Researcher: An arginine juts from the exposed strand at the middle of this site on the toxin ChpB, from Betaproteobacteria. The target sequence is MVGRHTSFDRGDIVRVSLNPVQGKELQGDMRPALVLSTRPFNQLGTALIAPITQGGSLARFAGFAVSLMGSGTETQGVVLVNAVRTLDLAARHAKKIEVAPDFVVEEALAKLRTIVD

The starting design, a 68-residue minibinder, is DETGTLEGMRVRVERERDDDGNEYYDVTFTAPNGAEMSVEIPVKPGMTAASVLAKAPAILAFLRAAAQ

Folding the sequences together gives this model.
């Protein structure tokens, strides 16, 4: 079946639907996210991602935000390491946008490990 | 909704629905500093929020494996 085998890898920036919300009234709300789990893990059917946001209040979560400012990515905003989720990216129609620089990925993982370990 | 604790984190299990109408349990671990991590568990016959909460140790292990 198409979509059961993901090609996404750690460091990919994807656009993906990040429900839970109403489907009919908010069509096509695809938001950027950073993939934090590796390709071998992702090929099992789910991936760990952190949402990327350009707006909203960052004060509550500032210690776990990784800025994309000055990183060279086309995607803008901050990676929210304090709001990570596991998702079936294929089922959520994810599309790869670009690859984040290694220093962004390394900082996000360092912050994540302070939460999970 | 069901709640519990594991390794100093608050665990919350909520039943949710995606854009396509598929149901899942959203298992959220909240660390003492307020950081949240969540895992989607597809709903299968016989599952309840309580039975999912009882599996929190295995779900946390899965989340840790994803982060390695």
């Amino acid at each position: 079946m198409v979509g059961r085998h993901t090609s996404f890898d750690r460091g990919d920036i994807v656009r993906v639907s990040l429900n839970p919300v109403q489907g009919k009234e908010l069509q096509g709300d695809m938001r950027p996210a950073l993939v934090l789990s590796t390709r071998p893990f992702n090929q099992l059917g789910t991936a760990l991602i952190a949402p990327i946001t350009q707006g909203g209040s960052l004060a509550r979560f500032a210690g776990f935000a990784v800025s994309l400012m000055g990183s060279g990515t086309e995607t803008q905003g901050v990676v929210l390491v304090n709001a990570v989720r596991t998702l079936d990216l294929a089922a959520r129609h994810a599309k790869k946008i670009e690859v984040a620089p290694d220093f962004v990925v390394e900082e996000a993982l360092a912050k994540l490990r302070t939460i999970v370990d | 909704d069901e709640t519990g604790t594991l390794e100093g984190m608050r665990v919350r299990v909520e039943r949710e629905r995606d854009d396509d109408g598929n149901e899942y349990y959203d298992v959220t671990f909240t660390a003492p500093n307020g950081a949240e991590m969540s895992v989607e568990i597809p709903v299968k016959p016989g599952m309840t929020a309580a039975s999912v909460l009882a599996k929190a140790p295995a779900i946390l292990a899965f989340l840790r494996a994803a982060a390695q």

How do they meet?

Modeller: Every structure and binding outcome here is computed, with nothing measured. That arginine is the target's R85, and the binder's E40 forms salt bridges with it and with target R92. Binder E36 and S38 pair backbones with target N82, V84 and T86, while the binder's helix covers target F41, L48, L112 and V116. Substitutions are always in the binder, and each variant is compared with the working design, the best so far.

Researcher: If we make D19L, E40L, L63A and R64W, do we lose affinity?

Modeller: Yes, predicted affinity falls sharply, and no reliable complex emerges. Leucines cannot reproduce E40's salt bridges or D19's hydrogen bond to target S17. Those losses are plausible causes, but the four substitutions cannot be separated.

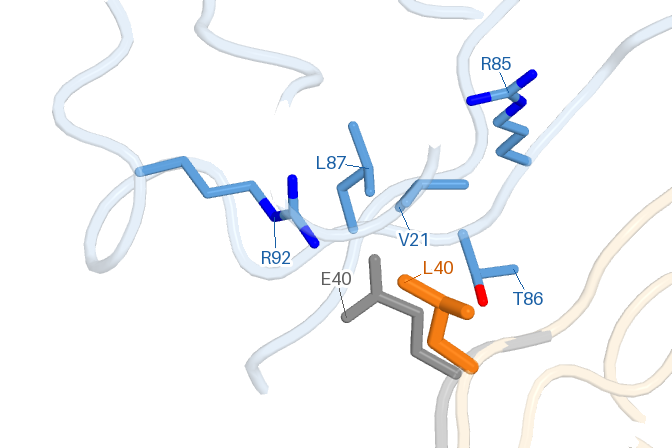
E40L near target R85, L87 and R92, with the old side chain gray, the new one orange and target residues blue. These views use one predicted model apiece and draw its polar contacts as dashes; some don't hold up in repeat predictions, and the text doesn't count them.

Researcher: Does combining E16L, D18N, D20N and A65L strengthen the hold on the target?

Modeller: Yes, predicted binding strengthens, and this becomes the working design. The binder's N20 gains a hydrogen bond to the backbone of target A91, and L65 rests against target F41, which alanine only grazed. L16 keeps the contact with target P20, while N18 touches only lightly. An amide donor and a larger nonpolar group could both help.

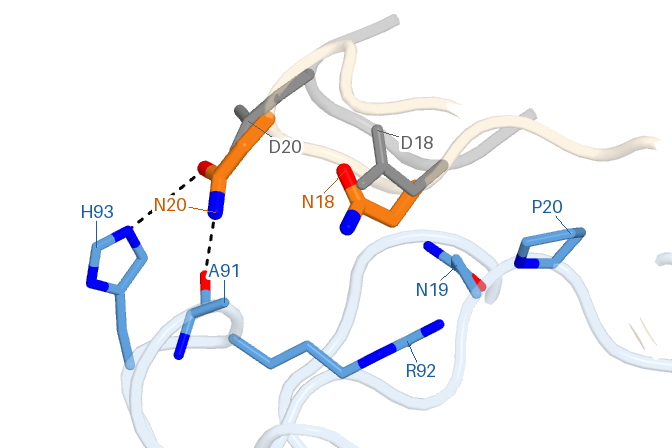
D20N and D18N near target N19, P20, A91 and R92.

Researcher: Does E40R with F62Y raise, lower or preserve binding?

Modeller: It lowers predicted binding greatly, leaving no trustworthy pose. Arginine puts a positive charge where glutamate paired with target R92, so repulsion is a reasonable suspicion. The tyrosine's effect beside target F41 cannot be read here.

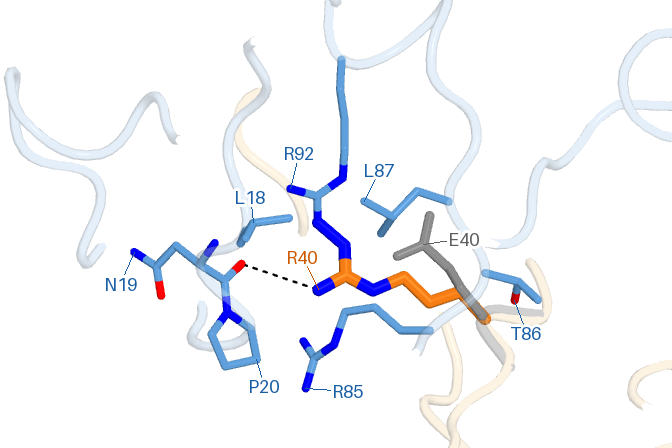
E40R near target R85, L87 and R92.

Researcher: Should I prioritize D19L with E40K?

Modeller: No, predicted binding drops steeply, again without a dependable pose. Lysine likewise reverses the charge facing the target's arginines, and leucine gives up the bond to target S17. Either could be responsible.

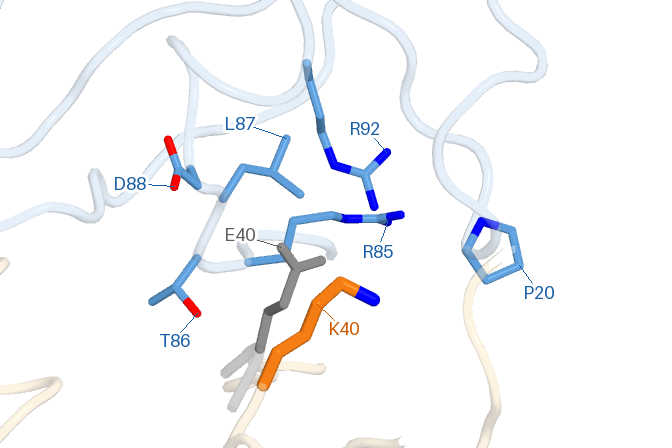
E40K near target R85, D88 and R92.

Researcher: If we introduce N18D, E36P, S38F and V39I, should we expect improvement?

Modeller: No, expect a large decline. The binder shifts: F38 lies against target R60 and F61 and pairs with target N82, instead of V84 and T86. Binder I39 reaches target V84, but E40 loses its salt bridge. Proline has no backbone NH to donate, which may help unsettle the strand pairing.

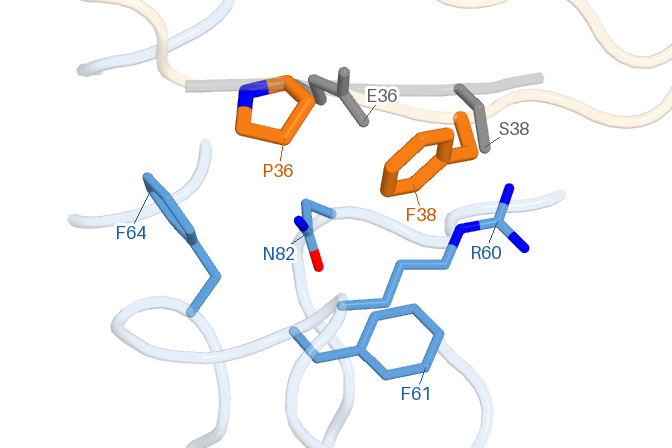
S38F and E36P near target R60, F61 and N82, with the old binder laid onto the new pose.

Researcher: Would G34K, R64V, L65M and Q68E cost us affinity?

Modeller: Yes, predicted affinity falls. The binder's V64 still touches target V116 but cannot make arginine's hydrogen bond to its backbone, and M65 only brushes target F41. K34 finds no lasting partner, and E68 keeps the backbone bond to target R10. The helix seems less firmly seated.

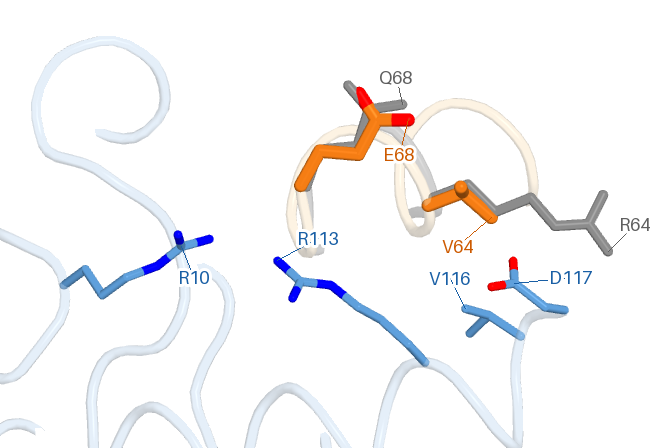
Q68E and R64V near target R10, V116 and D117.

Researcher: Do E36R and L63F tighten the binder's grip?

Modeller: No, predicted binding gets much weaker. Yet the binder's R36 adds backbone pairing with target V84, and F63 now meets target L48 and T86. Binder A67 does lose target V116, perhaps through crowding, but the contacts explain little of so large a drop.

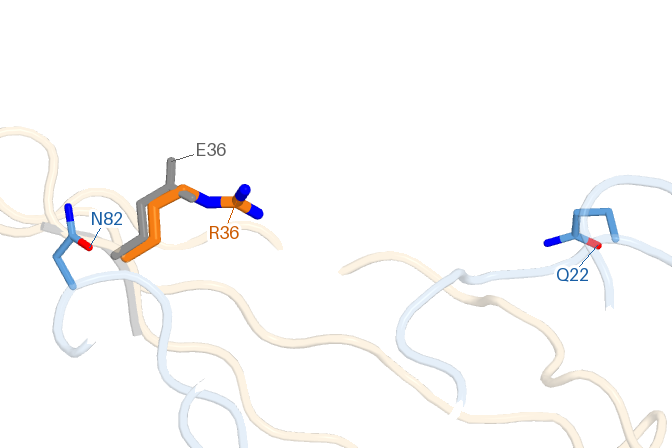
E36R near target Q22 and N82.

Researcher: Which way do E36L and F62Y move binding?

Modeller: They raise it in the prediction, so both enter the working design. The binder's Y62 keeps a ring against target F41 and adds a hydrogen bond to target T46, while L36 pairs with both target N82 and V84. Tyrosine is evidently acceptable, which points to E40R as the earlier problem.

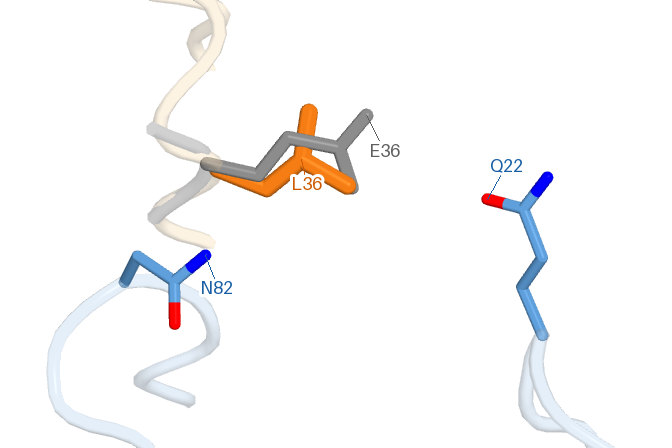
E36L near target Q22 and N82.

Researcher: Is a binder with N18S, D19E, G34D and R64K worth prioritizing?

Modeller: No, predicted binding falls. The longer E19 trades hydrogen bonds with target S17 and N19 for contact with target Q22, and K64 loses the bond to target V116's backbone. Binder D34 gains contact with target F61, and S18 stays peripheral. Keeping a charge apparently need not preserve hydrogen-bond geometry.

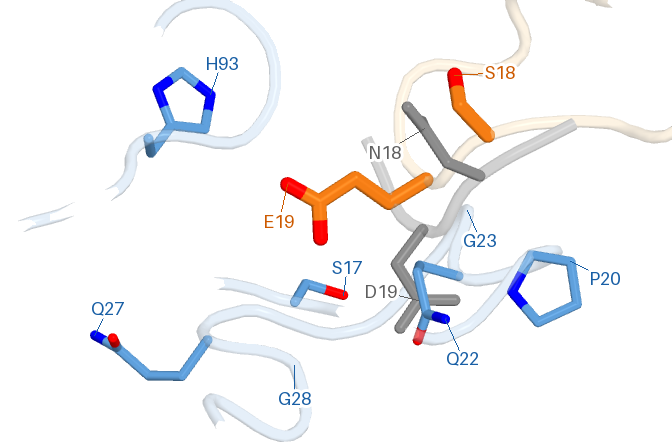
D19E and N18S near target S17, P20 and Q22.

Researcher: Should N18Q, Y24A, S38L and A66L improve the binder?

Modeller: No, expect a steep decline. Binder A24 loses tyrosine's hydrogen bond to target R92. L38 gains target R85 and L66 gains target S37, but the binder's Y62 leaves target F41 and E40 loses its backbone pairing with target T86. The added bulk may displace useful neighbours.

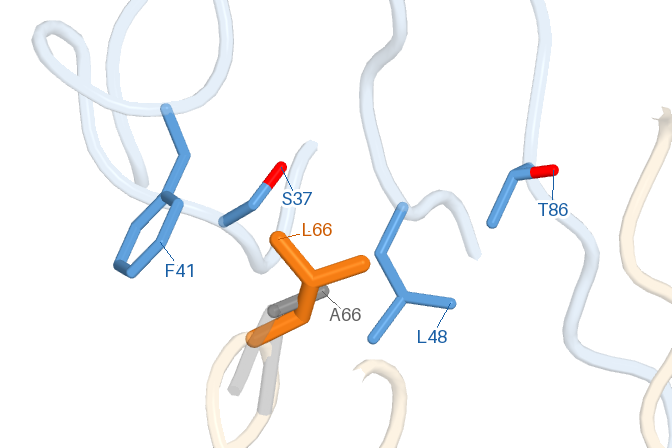
A66L near target S37, F41 and L48.

Researcher: Do we give up affinity with N18D, D19E, V39I and E40G?

Modeller: Yes, a great deal in the prediction, and the pose moves. Glycine has no side chain to pair with target R92, and binder E19 has no stable partner. As in the other shifted pose, binder I39 meets target V84 and position 38 pairs with target N82. Both variants carry V39I and N18D, so neither substitution is singled out.

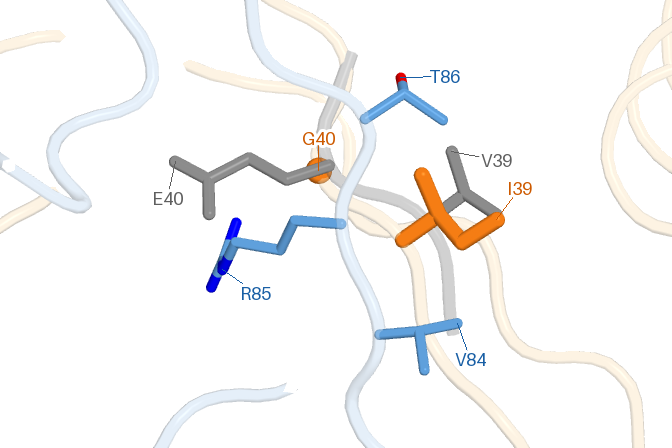
E40G and V39I near target V84, R85 and T86, with the old binder laid onto the new pose.

Researcher: Do R17Q and L63M strengthen binding?

Modeller: No, predicted binding weakens. Binder Q17 skims target P20 as arginine did, while M63 presses more closely on target L48 and T86. Binder E40 loses a hydrogen bond to T86, but the cause of the decline remains unclear.

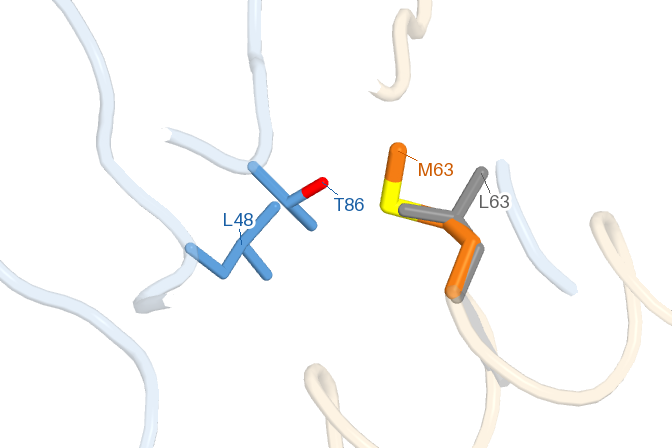
L63M near target L48 and T86.

Researcher: Do D1S, A31K, L36E and I41V raise, lower or preserve binding?

Modeller: They raise predicted binding, and the working design takes all four. Unlike alanine, the binder's K31 reaches target I115, lying against it and hydrogen bonding to its backbone, which suits a long chain with a charged tip. Binder D26 gains a salt bridge to target R85. S1 and V41 make no steady contact, and the restored E36 loses its pairing with target V84. K31 is a plausible contributor, though never tested alone.

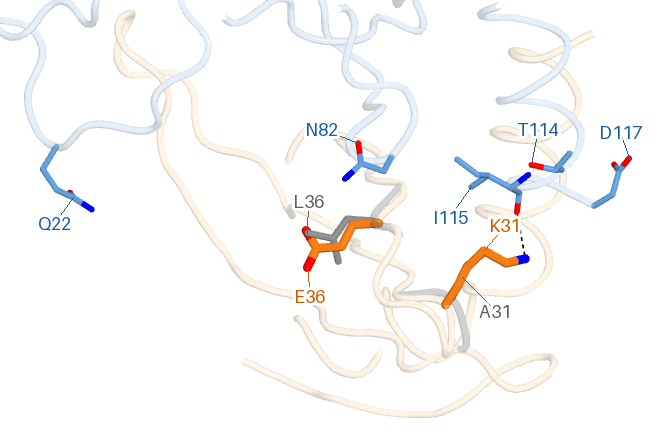
L36E and A31K near target N82, I115 and D117.

Researcher: Should I put N18Y with N20D high on my list?

Modeller: There is no particular reason to; predicted binding is about unchanged, so the working design stays. Binder Y18 nestles against the target's loop around P20 and hydrogen bonds to target R85, but D20 loses the bond to target A91. The gains and losses may cancel.

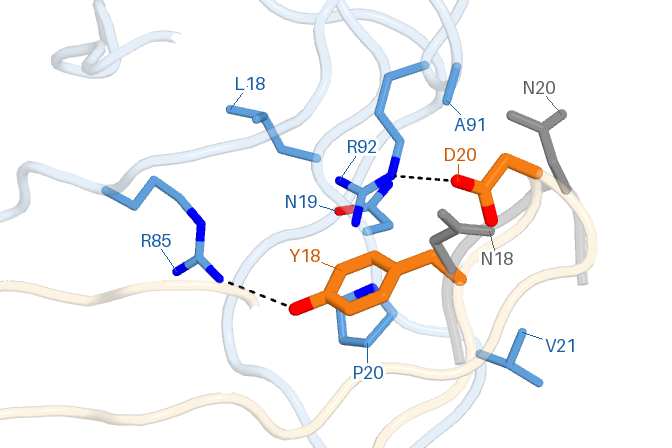
N18Y and N20D near target P20, R85, A91 and R92.

Researcher: Can we expect better from E36L, S38G, A66M and A67M?

Modeller: No, expect a large drop. Both methionines reach more of the target's surface around L48, but binder Y62 loses its bond to target T46. G38 keeps the strand pairing while losing contact with target R85. Crowding at the helix or a more flexible strand could be responsible; E36L has already appeared in an improved variant.

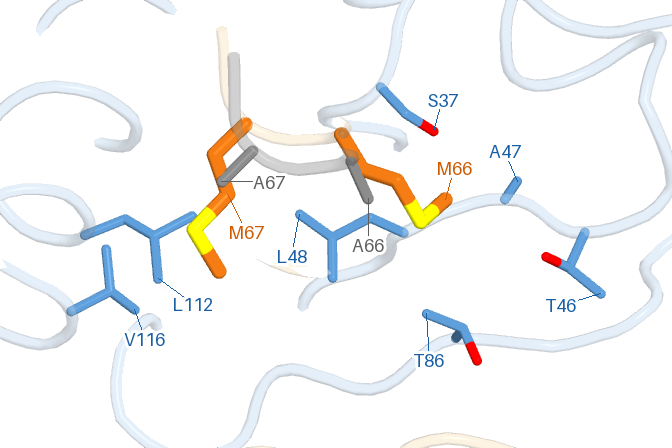
A66M and A67M near target S37, L48, L112 and V116.

Researcher: If we make Y24E, R64S, L65F and A67V, does affinity suffer?

Modeller: Yes, predicted affinity falls sharply. Binder E24 gains a salt bridge to target R92, but D26 loses its own to target R85. S64 is too short to keep arginine's bond to target V116. F65 and V67 retain their predecessors' nonpolar contacts, apparently without compensating.

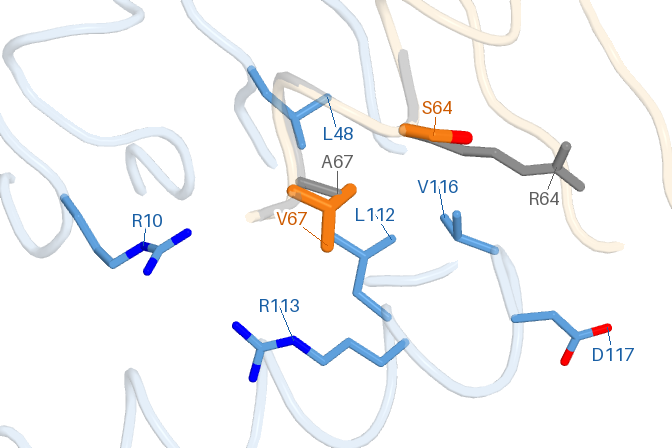
A67V and R64S near target R10, L112 and V116.

Researcher: Do N18R and A67Y give a stronger hold?

Modeller: No, predicted binding gets weaker. Binder R18 brings a positive charge close to target R92, and the salt bridge between binder D26 and target R85 disappears. Y67 gains target L109 and R113 but leaves V116. Charge repulsion may outweigh the new contacts.

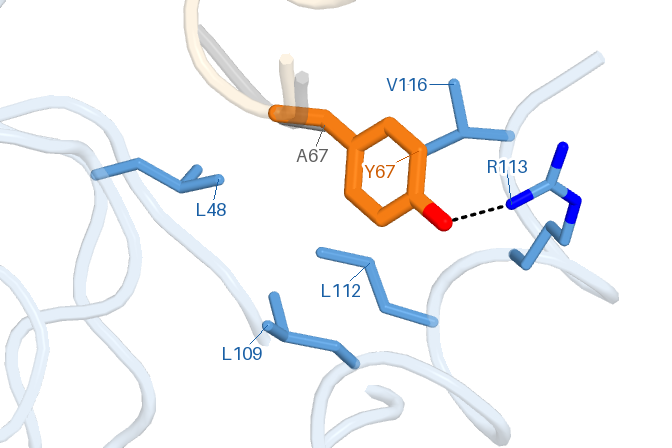
A67Y near target L109, L112 and R113.

Researcher: What happens to binding with L16K, R17E, K31P and Y62L?

Modeller: It drops greatly in the prediction. Binder K16 leaves target P20, E17 loses backbone pairing with target V21, and P31 loses the bond to target I115. L62 still meets target F41 but has no hydroxyl for target T46. With so many losses, no single one can be blamed.

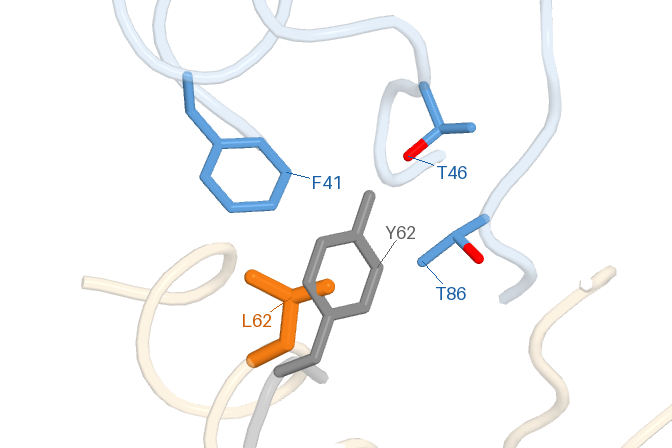
Y62L near target F41, T46 and T86.

Researcher: Should D19M with S38Y be a priority?

Modeller: No, predicted binding falls a long way. Binder M19 loses the hydrogen bond to target S17. Y38 keeps the strand pairing and adds contact with target A83, so the lost polar bond is the more visible cost, though tyrosine's bulk may also matter.

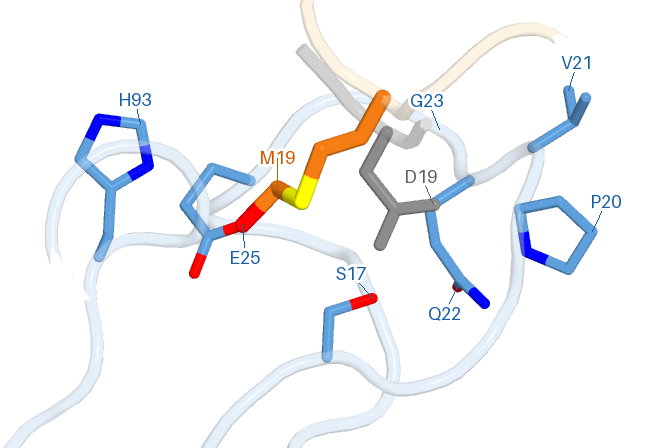
D19M near target S17, P20 and Q22.

Researcher: Which design is best overall?

Modeller: The working design carrying D1S, E16L, D18N, D20N, A31K, I41V, F62Y and A65L. It has a confidently modelled interface and is predicted to bind far better than the start. Its sequence is SETGTLEGMRVRVERLRNDNGNEYYDVTFTKPNGAEMSVEVPVKPGMTAASVLAKAPAILAYLRLAAQ

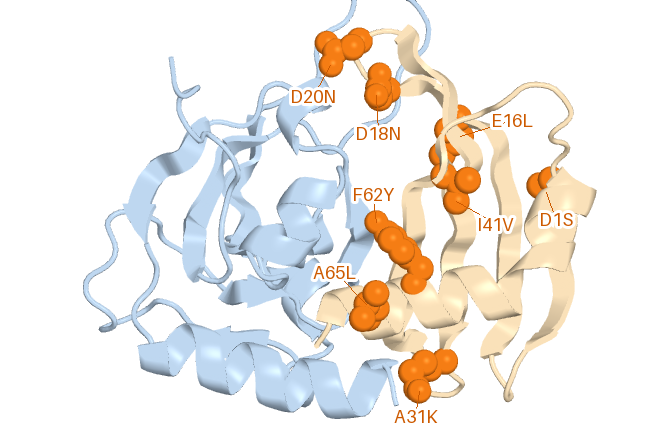
The final complex, target pale blue and binder pale orange, with side chains that differ from the start as orange spheres.

Researcher: What does this target want from a binder?

Modeller: The predictions favor a strand pairing with target N82, V84 and T86 through binder positions 36 and 38, with serine at 38 and M37 against target V84, I115 and V116. They favor binder acids D26 and E40 facing target R85 and R92, a short acid at 19 for target S17, and an amide at 20 for target A91. Long, basic K31 and R64 reach the backbone of target I115 and V116. On the helix, Y62 and L65 cover target F41, with the tyrosine also bonding to target T46, and alanines fit at 66 and 67.

They disfavor removing the acids at 19 and 40, placing positive charge near target R92, shortening R64, and adding bulk at binder positions 38, 63, 66 or 67. Because substitutions came in groups, these preferences are inferences, but extra contact often fails to improve predicted binding when an existing hydrogen bond or salt bridge is lost.